# Mutating a nanobody against a Weissella FeS cluster biogenesis protein

The target is an FeS cluster biogenesis domain-containing protein from Weissella, possibly a single domain of it. The nanobody sits on a site made of helix, strand and loop residues, reaching it mostly through CDR3.

Target sequence: MYLTITDAALEKINPILKAEPGRRLVMMYEDGVSPYSHHGEVAMQVSFVFAIIREDQPLLPWFDETIDSSIGPLPIKGYSKDYMIPNMVLDVKKFGGVVLRGDSGVIDDTPEIRDETATVTD

Starting nanobody: QVQLQESGGGLVQAGGSLRLSCAASGSDVRLMIVDWDRQAPGKQRELVATITIDGGTKYADSVKGRFTISRDNAKNTVYLQMNSLKPEDTAVYYCNALVQKGRDYVVFYWGQGTQVTVSS

Computed backbone of the complex, before any changes:
Amino acid sequence: MYLTITDAALEKINPILKAEPGRRLVMMYEDGVSPYSHHGEVAMQVSFVFAIIREDQPLLPWFDETIDSSIGPLPIKGYSKDYMIPNMVLDVKKFGGVVLRGDSGVIDDTPEIRDETATVTD
Amino acid sequence: QVQLQESGGGLVQAGGSLRLSCAASGSDVRLMIVDWDRQAPGKQRELVATITIDGGTKYADSVKGRFTISRDNAKNTVYLQMNSLKPEDTAVYYCNALVQKGRDYVVFYWGQGTQVTVSS
């Protein structure tokens, strides 16, 4: 599994990722089962989430695997691999926002970039 | 704890040169993707130059041919050599890095910035 994050997509991530030192990017297919999932009910719309968390926020047991990316190792929820393909690209759309693509088409047209840096330790 | 310490900023006349340094501690610069960014008053932060873990470099179009990013592994330091400086290069320059932590993840760190002022 390899994720290319285009320079344009990084421009969407960096305002959150680079807002404070000690932040990191994680990736999940949203299922409601981690401290960084939306609280309460399982989300109405299931999609990939690229979340920014602090280094002192927990990864385990939920983010139990990694994939390689153009910015280095990327922690993932291991079951999310069922929804992934070997070569993926996170890129921008013409109208803003991001898209997750594979070799032959769109994997997710509405992935979310989410700031979770306050979620667990508030 | 990773720290990045910037130095080498100052006041210089147009056409002059400066060399910025970003000294890293707490991790090895060979495990970092290091950016130099800049922010002029009233403008958005702009990527100036990148050096990747494998030593690849990228530059903003506005600085190509004038600026060079480099890495000294023995000194654990990344440099930005700035030549043929123009007044529009006046900004606070930030060293920042995505630091690889084993095979597990990357974490973002920054320096506090160093002022570069280019007088005409």

Numbering runs sequentially along each chain and follows no antibody scheme. The target's site includes D7, the stretch from L17 to R24, E55, L59 and the segment from I71 to P75. All structures and binding effects here are model predictions, and experiments might show otherwise. Each variant is compared with its parent, the best design so far.

## D35W

In the starting design, CDR1 residue D35 forms a salt bridge with target K18. Tryptophan here gives a large predicted loss. The variant cannot be placed reliably on the target, probably because the lysine loses its acidic partner and meets a bulky ring.

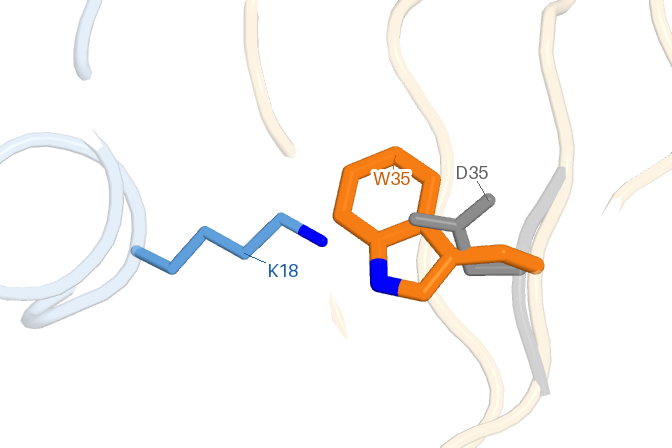
D35W laid onto the parent's pose near target K18, with the old side chain gray, the new one orange and the target blue. The close-ups each come from a single predicted structure, whose polar contacts are dashed; a bond that most other predictions lack is treated as absent in the text.

## T52Y

T52, in CDR2, has no lasting contact with the target. Mutating it to tyrosine leaves predicted binding about the same. The ring only grazes target D7, apparently too lightly to matter, and the parent keeps its threonine.

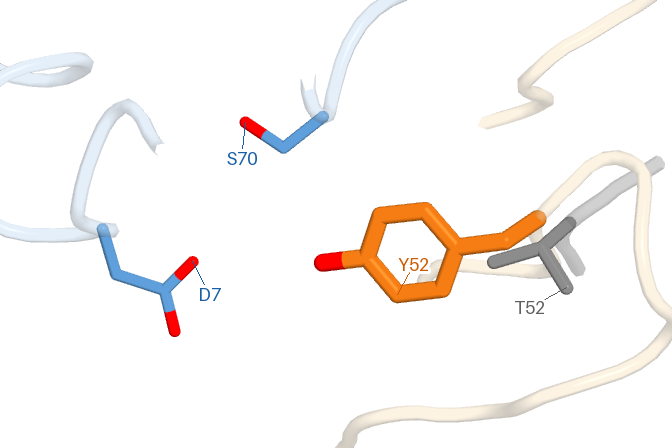
T52Y with target D7 and S70.

## D104Y

Tyrosine replaces CDR3 residue D104, which brushes target T66, P73 and P75. The result is a large predicted loss, with no dependable pose. Such light contacts do not explain it, though aspartate may help shape the loop.

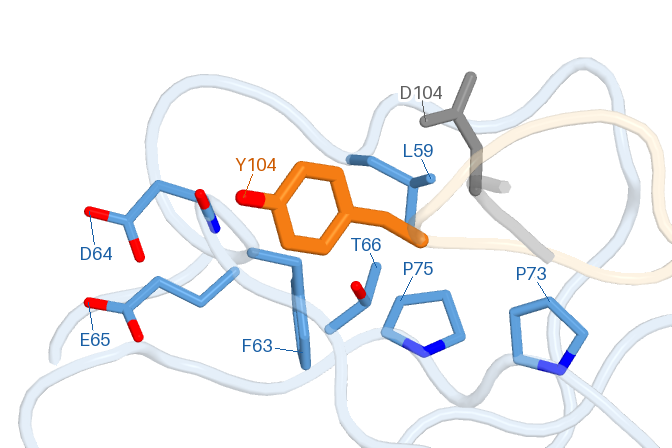
D104Y laid onto the parent's pose, with target residues including T66, P73 and P75.

## V99I

V99 lies in CDR3 without steadily touching the target, and isoleucine lengthens it by one carbon. A large predicted loss follows. The complex becomes uncertain although no direct contact is at stake, so the cause may lie in the nanobody's own packing.

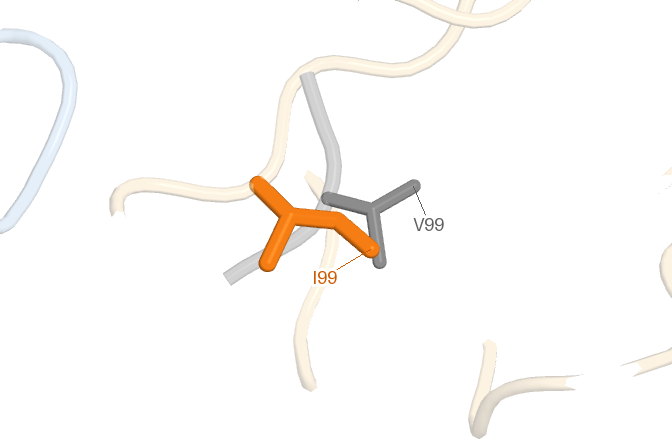
V99I laid onto the parent's pose, with no target residue close enough to draw.

## V107I

This variant puts isoleucine at CDR3 position 107, where valine rests against target G22, R24 and E55. The predicted loss is large, and no clear binding mode emerges. Valine may already fill the space beside the target's strand.

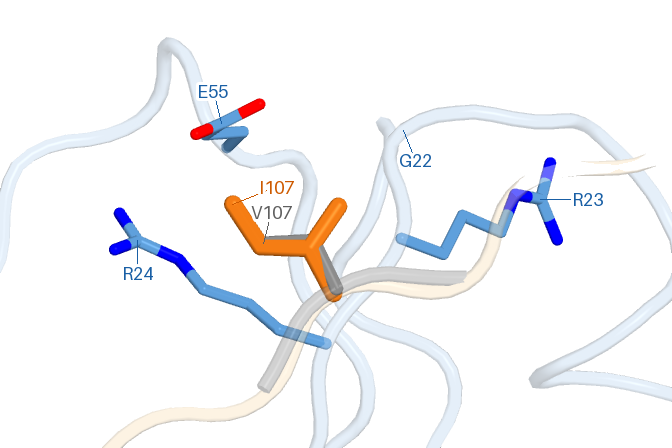
V107I laid onto the parent's pose beside target G22, R23, R24 and E55.

## D35K

Lysine reverses the charge of binder D35, the partner of target K18. This brings a large predicted loss and leaves the pose unresolved. Repulsion between the lysines is plausible. Together with D35W, the result suggests that the negative charge itself matters.

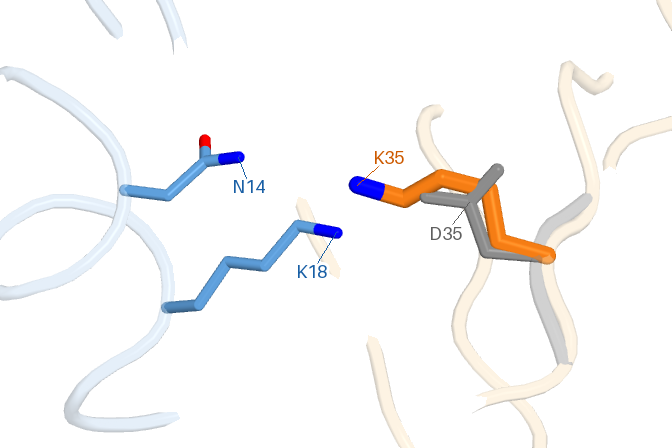
D35K laid onto the parent's pose near target N14 and K18.

## V106L

V106, in CDR3, lies against target I71 and G72. Changing it to leucine produces a large predicted loss. No reliable complex is modelled, perhaps because a longer side chain cannot fit so close to the target's backbone.

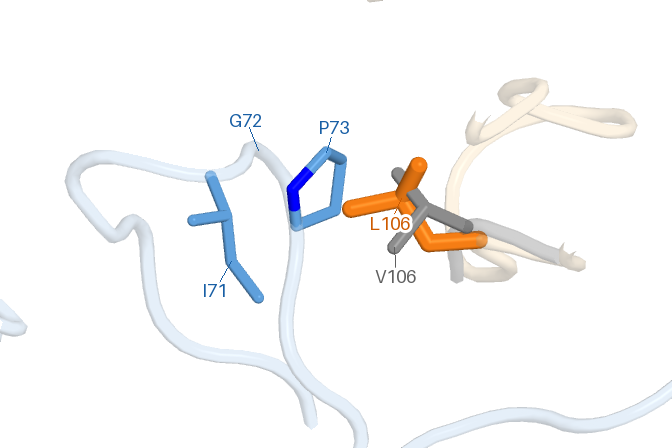
V106L with target I71, G72 and P73.

## Y105D

Aspartate replaces CDR3 residue Y105, which covers target R24, E55, L59 and P75 and hydrogen bonds to E55. The outcome is a predicted loss. D105 still touches R24 and P75 and gains a salt bridge with R24, but it no longer reaches E55 or L59, and binder V106 comes away from target I71. The new charge pair seems not to repay the ring's broad coverage and hydrogen bond.

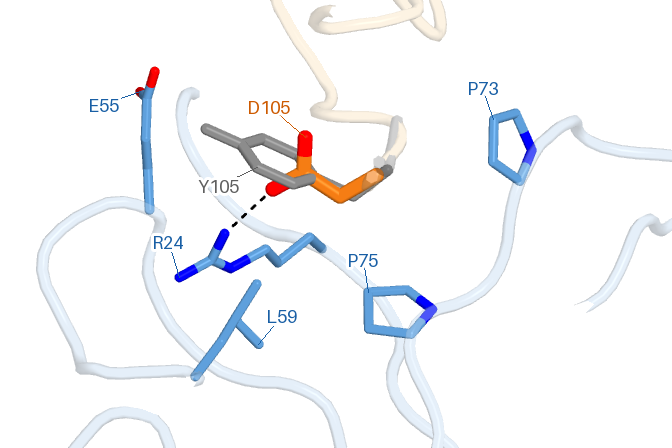
Y105D among target R24, E55, L59, P73 and P75.

## L98N

L98, in CDR3, makes a hydrophobic contact with target I71. With asparagine in its place, the variant shows a large predicted loss and has no trustworthy pose. A polar amide is probably a poor partner for the isoleucine.

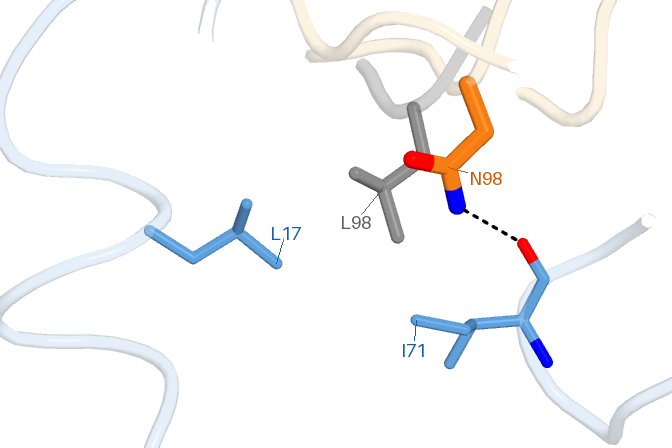
L98N with target L17 and I71.

## L98I

The same binder leucine, next to target I71, now becomes its isomer isoleucine. Again the predicted loss is large and the placement uncertain. Hydrophobicity alone appears insufficient, and both mutations at this position fit a need for leucine's particular shape.

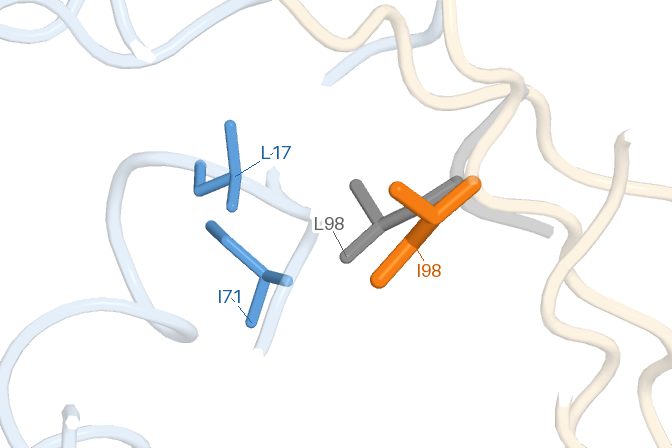
L98I laid onto the parent's pose near target L17 and I71.

## N96H

N96, at the base of CDR3, hydrogen bonds to target K18. Histidine here causes a large predicted loss. There is no settled pose to inspect, but the ring may crowd the space where K18 meets binder D35.

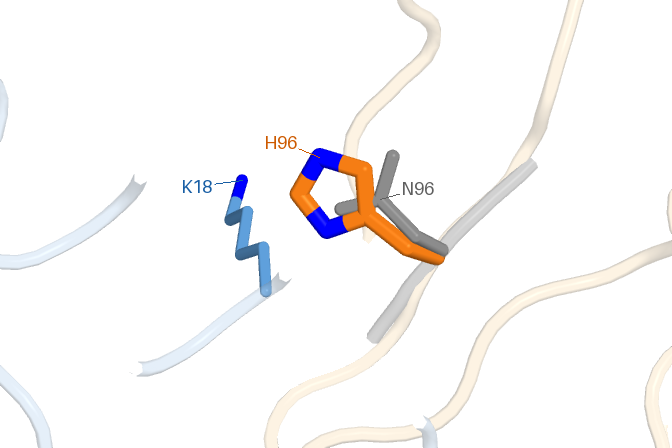
N96H laid onto the parent's pose beside target K18.

## V106E

Glutamate takes the place of binder V106, which contacts target I71 and G72. The mutation gives a large predicted loss, without a well-defined complex. Glutamate and leucine both extend beyond valine, so size may be the shared problem, with buried charge a possible extra cost here.

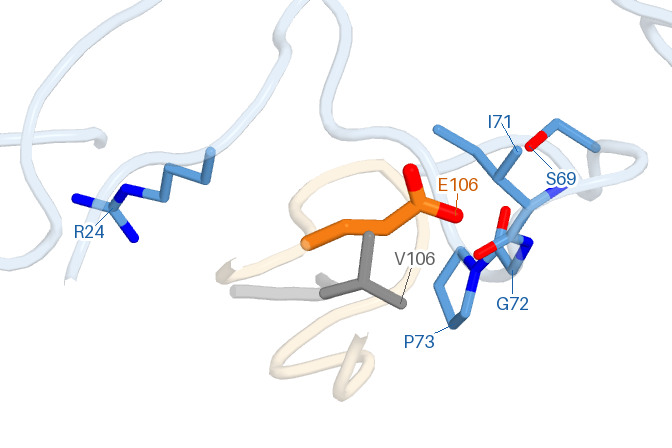
V106E laid onto the parent's pose near target R24, S69, I71, G72 and P73.

## D104L

Binder D104, in glancing contact with target T66, P73 and P75, becomes leucine. A large predicted loss results, and the pose is again unreliable. As with tyrosine, the contacts offer no explanation, but the loop may prefer a short, charged residue.

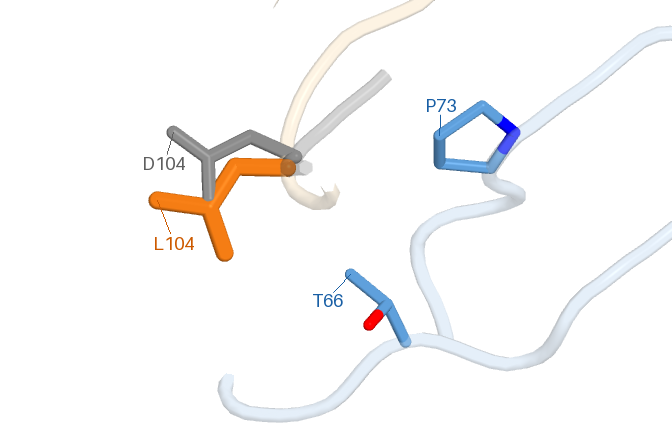
D104L laid onto the parent's pose near target T66 and P73.

## M32N

Asparagine replaces M32, a CDR1 residue with no consistent target contact. This gives a large predicted gain. N32 rests on target I71 and hydrogen bonds to its backbone. Elsewhere, binder V107 picks up target R23 and binder Y109 picks up target G22. In exchange, binder I33 leaves target I71, binder Y105 leaves target L59, and binder N96 loses its hydrogen bond to target K18.

The short amide probably anchors CDR1 to the target's loop, using a bond that methionine's side chain is poorly suited to make. M32N is carried forward as the new parent.

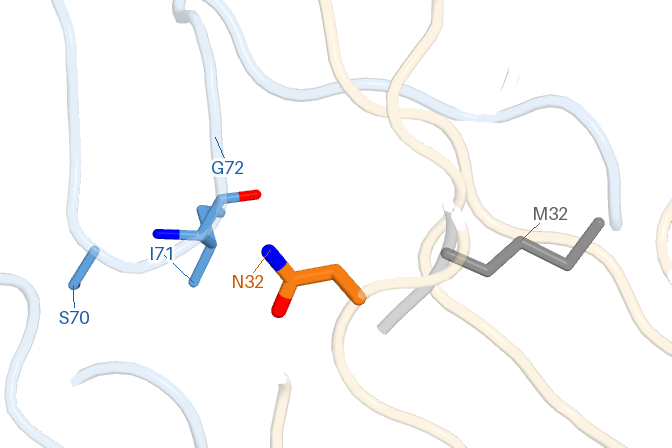
M32N with target S70, I71 and G72.

## F108D

In the M32N parent, CDR3 residue F108 lies against target L17 and K18, while its backbone hydrogen bonds to the backbone of G22 and R23. Mutation to aspartate brings a predicted loss. D108 keeps these contacts and adds a salt bridge with K18, and binder N96 regains its bond to that lysine, while framework residue W110 loses target A19. The contacts alone do not account for the outcome. Partly burying a carboxylate near target E20 may cost more than the salt bridge returns.

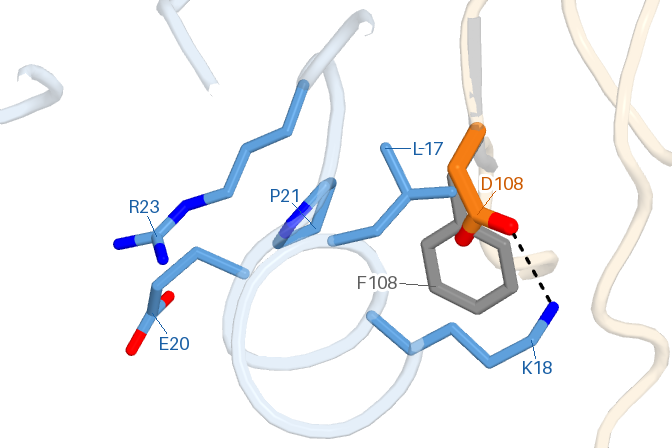
F108D among target L17, K18, E20, P21 and R23.

## D104M

Binder D104 still only skims target T66, P73 and P75 when methionine replaces it. The variant shows a predicted loss. M104 grazes T66 and P73, and binder V107 gains target R24. However, binder Y105 loses both its packing and its hydrogen bond with target E55, and binder N32 no longer lies against target I71. As with tyrosine and leucine, removing the aspartate may disturb how CDR3 presents its other residues.

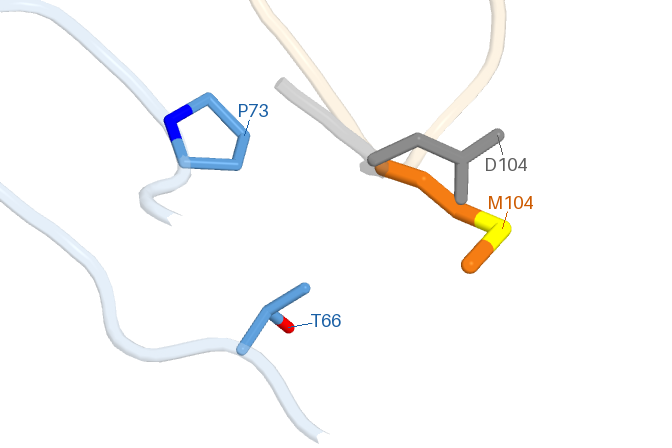
D104M with target T66 and P73.

## T52Y on the M32N parent

Tyrosine again replaces binder T52, which also lacks a stable target contact in this parent. This time there is a predicted gain. Y52 lies against target D7 and hydrogen bonds to it. Binder I33 and I53 come into contact with target I71, and binder F108 trades target L17 for E20. Packing is lost between binder N32 and target I71, though their hydrogen bond remains, and between binder Y109 and target G22.

Since this mutation is neutral in the starting design, M32N likely shifts the nanobody enough for the tyrosine to reach D7. M32N/T52Y becomes the parent.

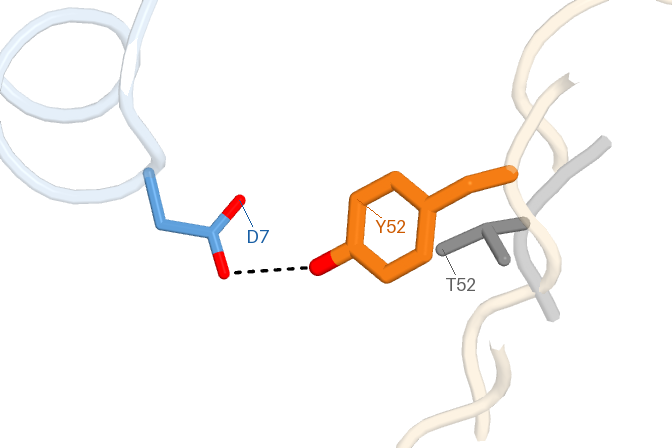
T52Y with target D7.

## F108T

Threonine replaces binder F108, which now touches target K18 and E20 and pairs with the backbone of G22 and R23. Predicted binding is essentially unchanged, so the parent stays. T108 keeps the backbone pairing, contacts L17 and K18, and adds hydrogen bonds to the backbone of E20, G22 and R23. Meanwhile binder Y52 leaves target D7, and binder K58 moves its salt bridge from target D7 to E11. These changes may cancel out, and an aromatic ring seems dispensable at position 108.

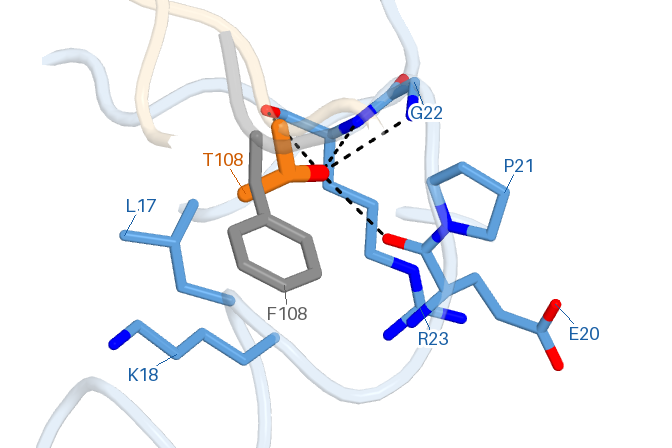
F108T among target L17, K18, E20, P21, G22 and R23.

## M32N/T52Y and what the target wants

The best design is M32N/T52Y, with a large predicted gain over the start and a confidently modelled interface.

Final nanobody: QVQLQESGGGLVQAGGSLRLSCAASGSDVRLNIVDWDRQAPGKQRELVATIYIDGGTKYADSVKGRFTISRDNAKNTVYLQMNSLKPEDTAVYYCNALVQKGRDYVVFYWGQGTQVTVSS

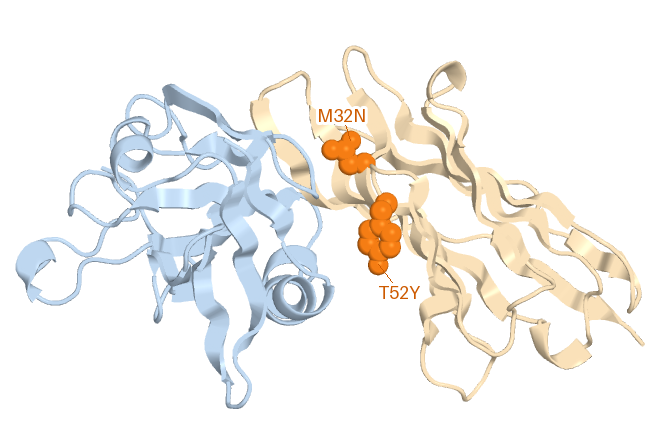
The whole final complex, with the target pale blue, the binder pale orange and the M32N and T52Y side chains as orange spheres.

The predictions favor a binder that surrounds target I71. A short amide at binder position 32 bonds to its backbone, while hydrophobic I33, I53, L98 and V106 gather against it. The target's charged residues are met by complementary groups: K18 by binder D35, D7 by binder K58 and, with N32 present, Y52, and E55 by binder K101, Y105 and Y109.

CDR3 carries much of the interface. The predictions favor leucine at 98, valines at 99, 106 and 107, asparagine at 96, aspartate at 104 and tyrosine's broad ring at 105. Position 108 pairs through its backbone with target G22 and R23 and accepts phenylalanine or threonine, while nearby framework W110 covers target A19 to P21.

The changes to avoid, by these predictions, are removing the acids at binder positions 35 and 104, placing aspartate at 105 or 108 for the sake of a salt bridge, and enlarging or reshaping the side chains at 96, 98, 99, 106 and 107, even when the mutation looks conservative.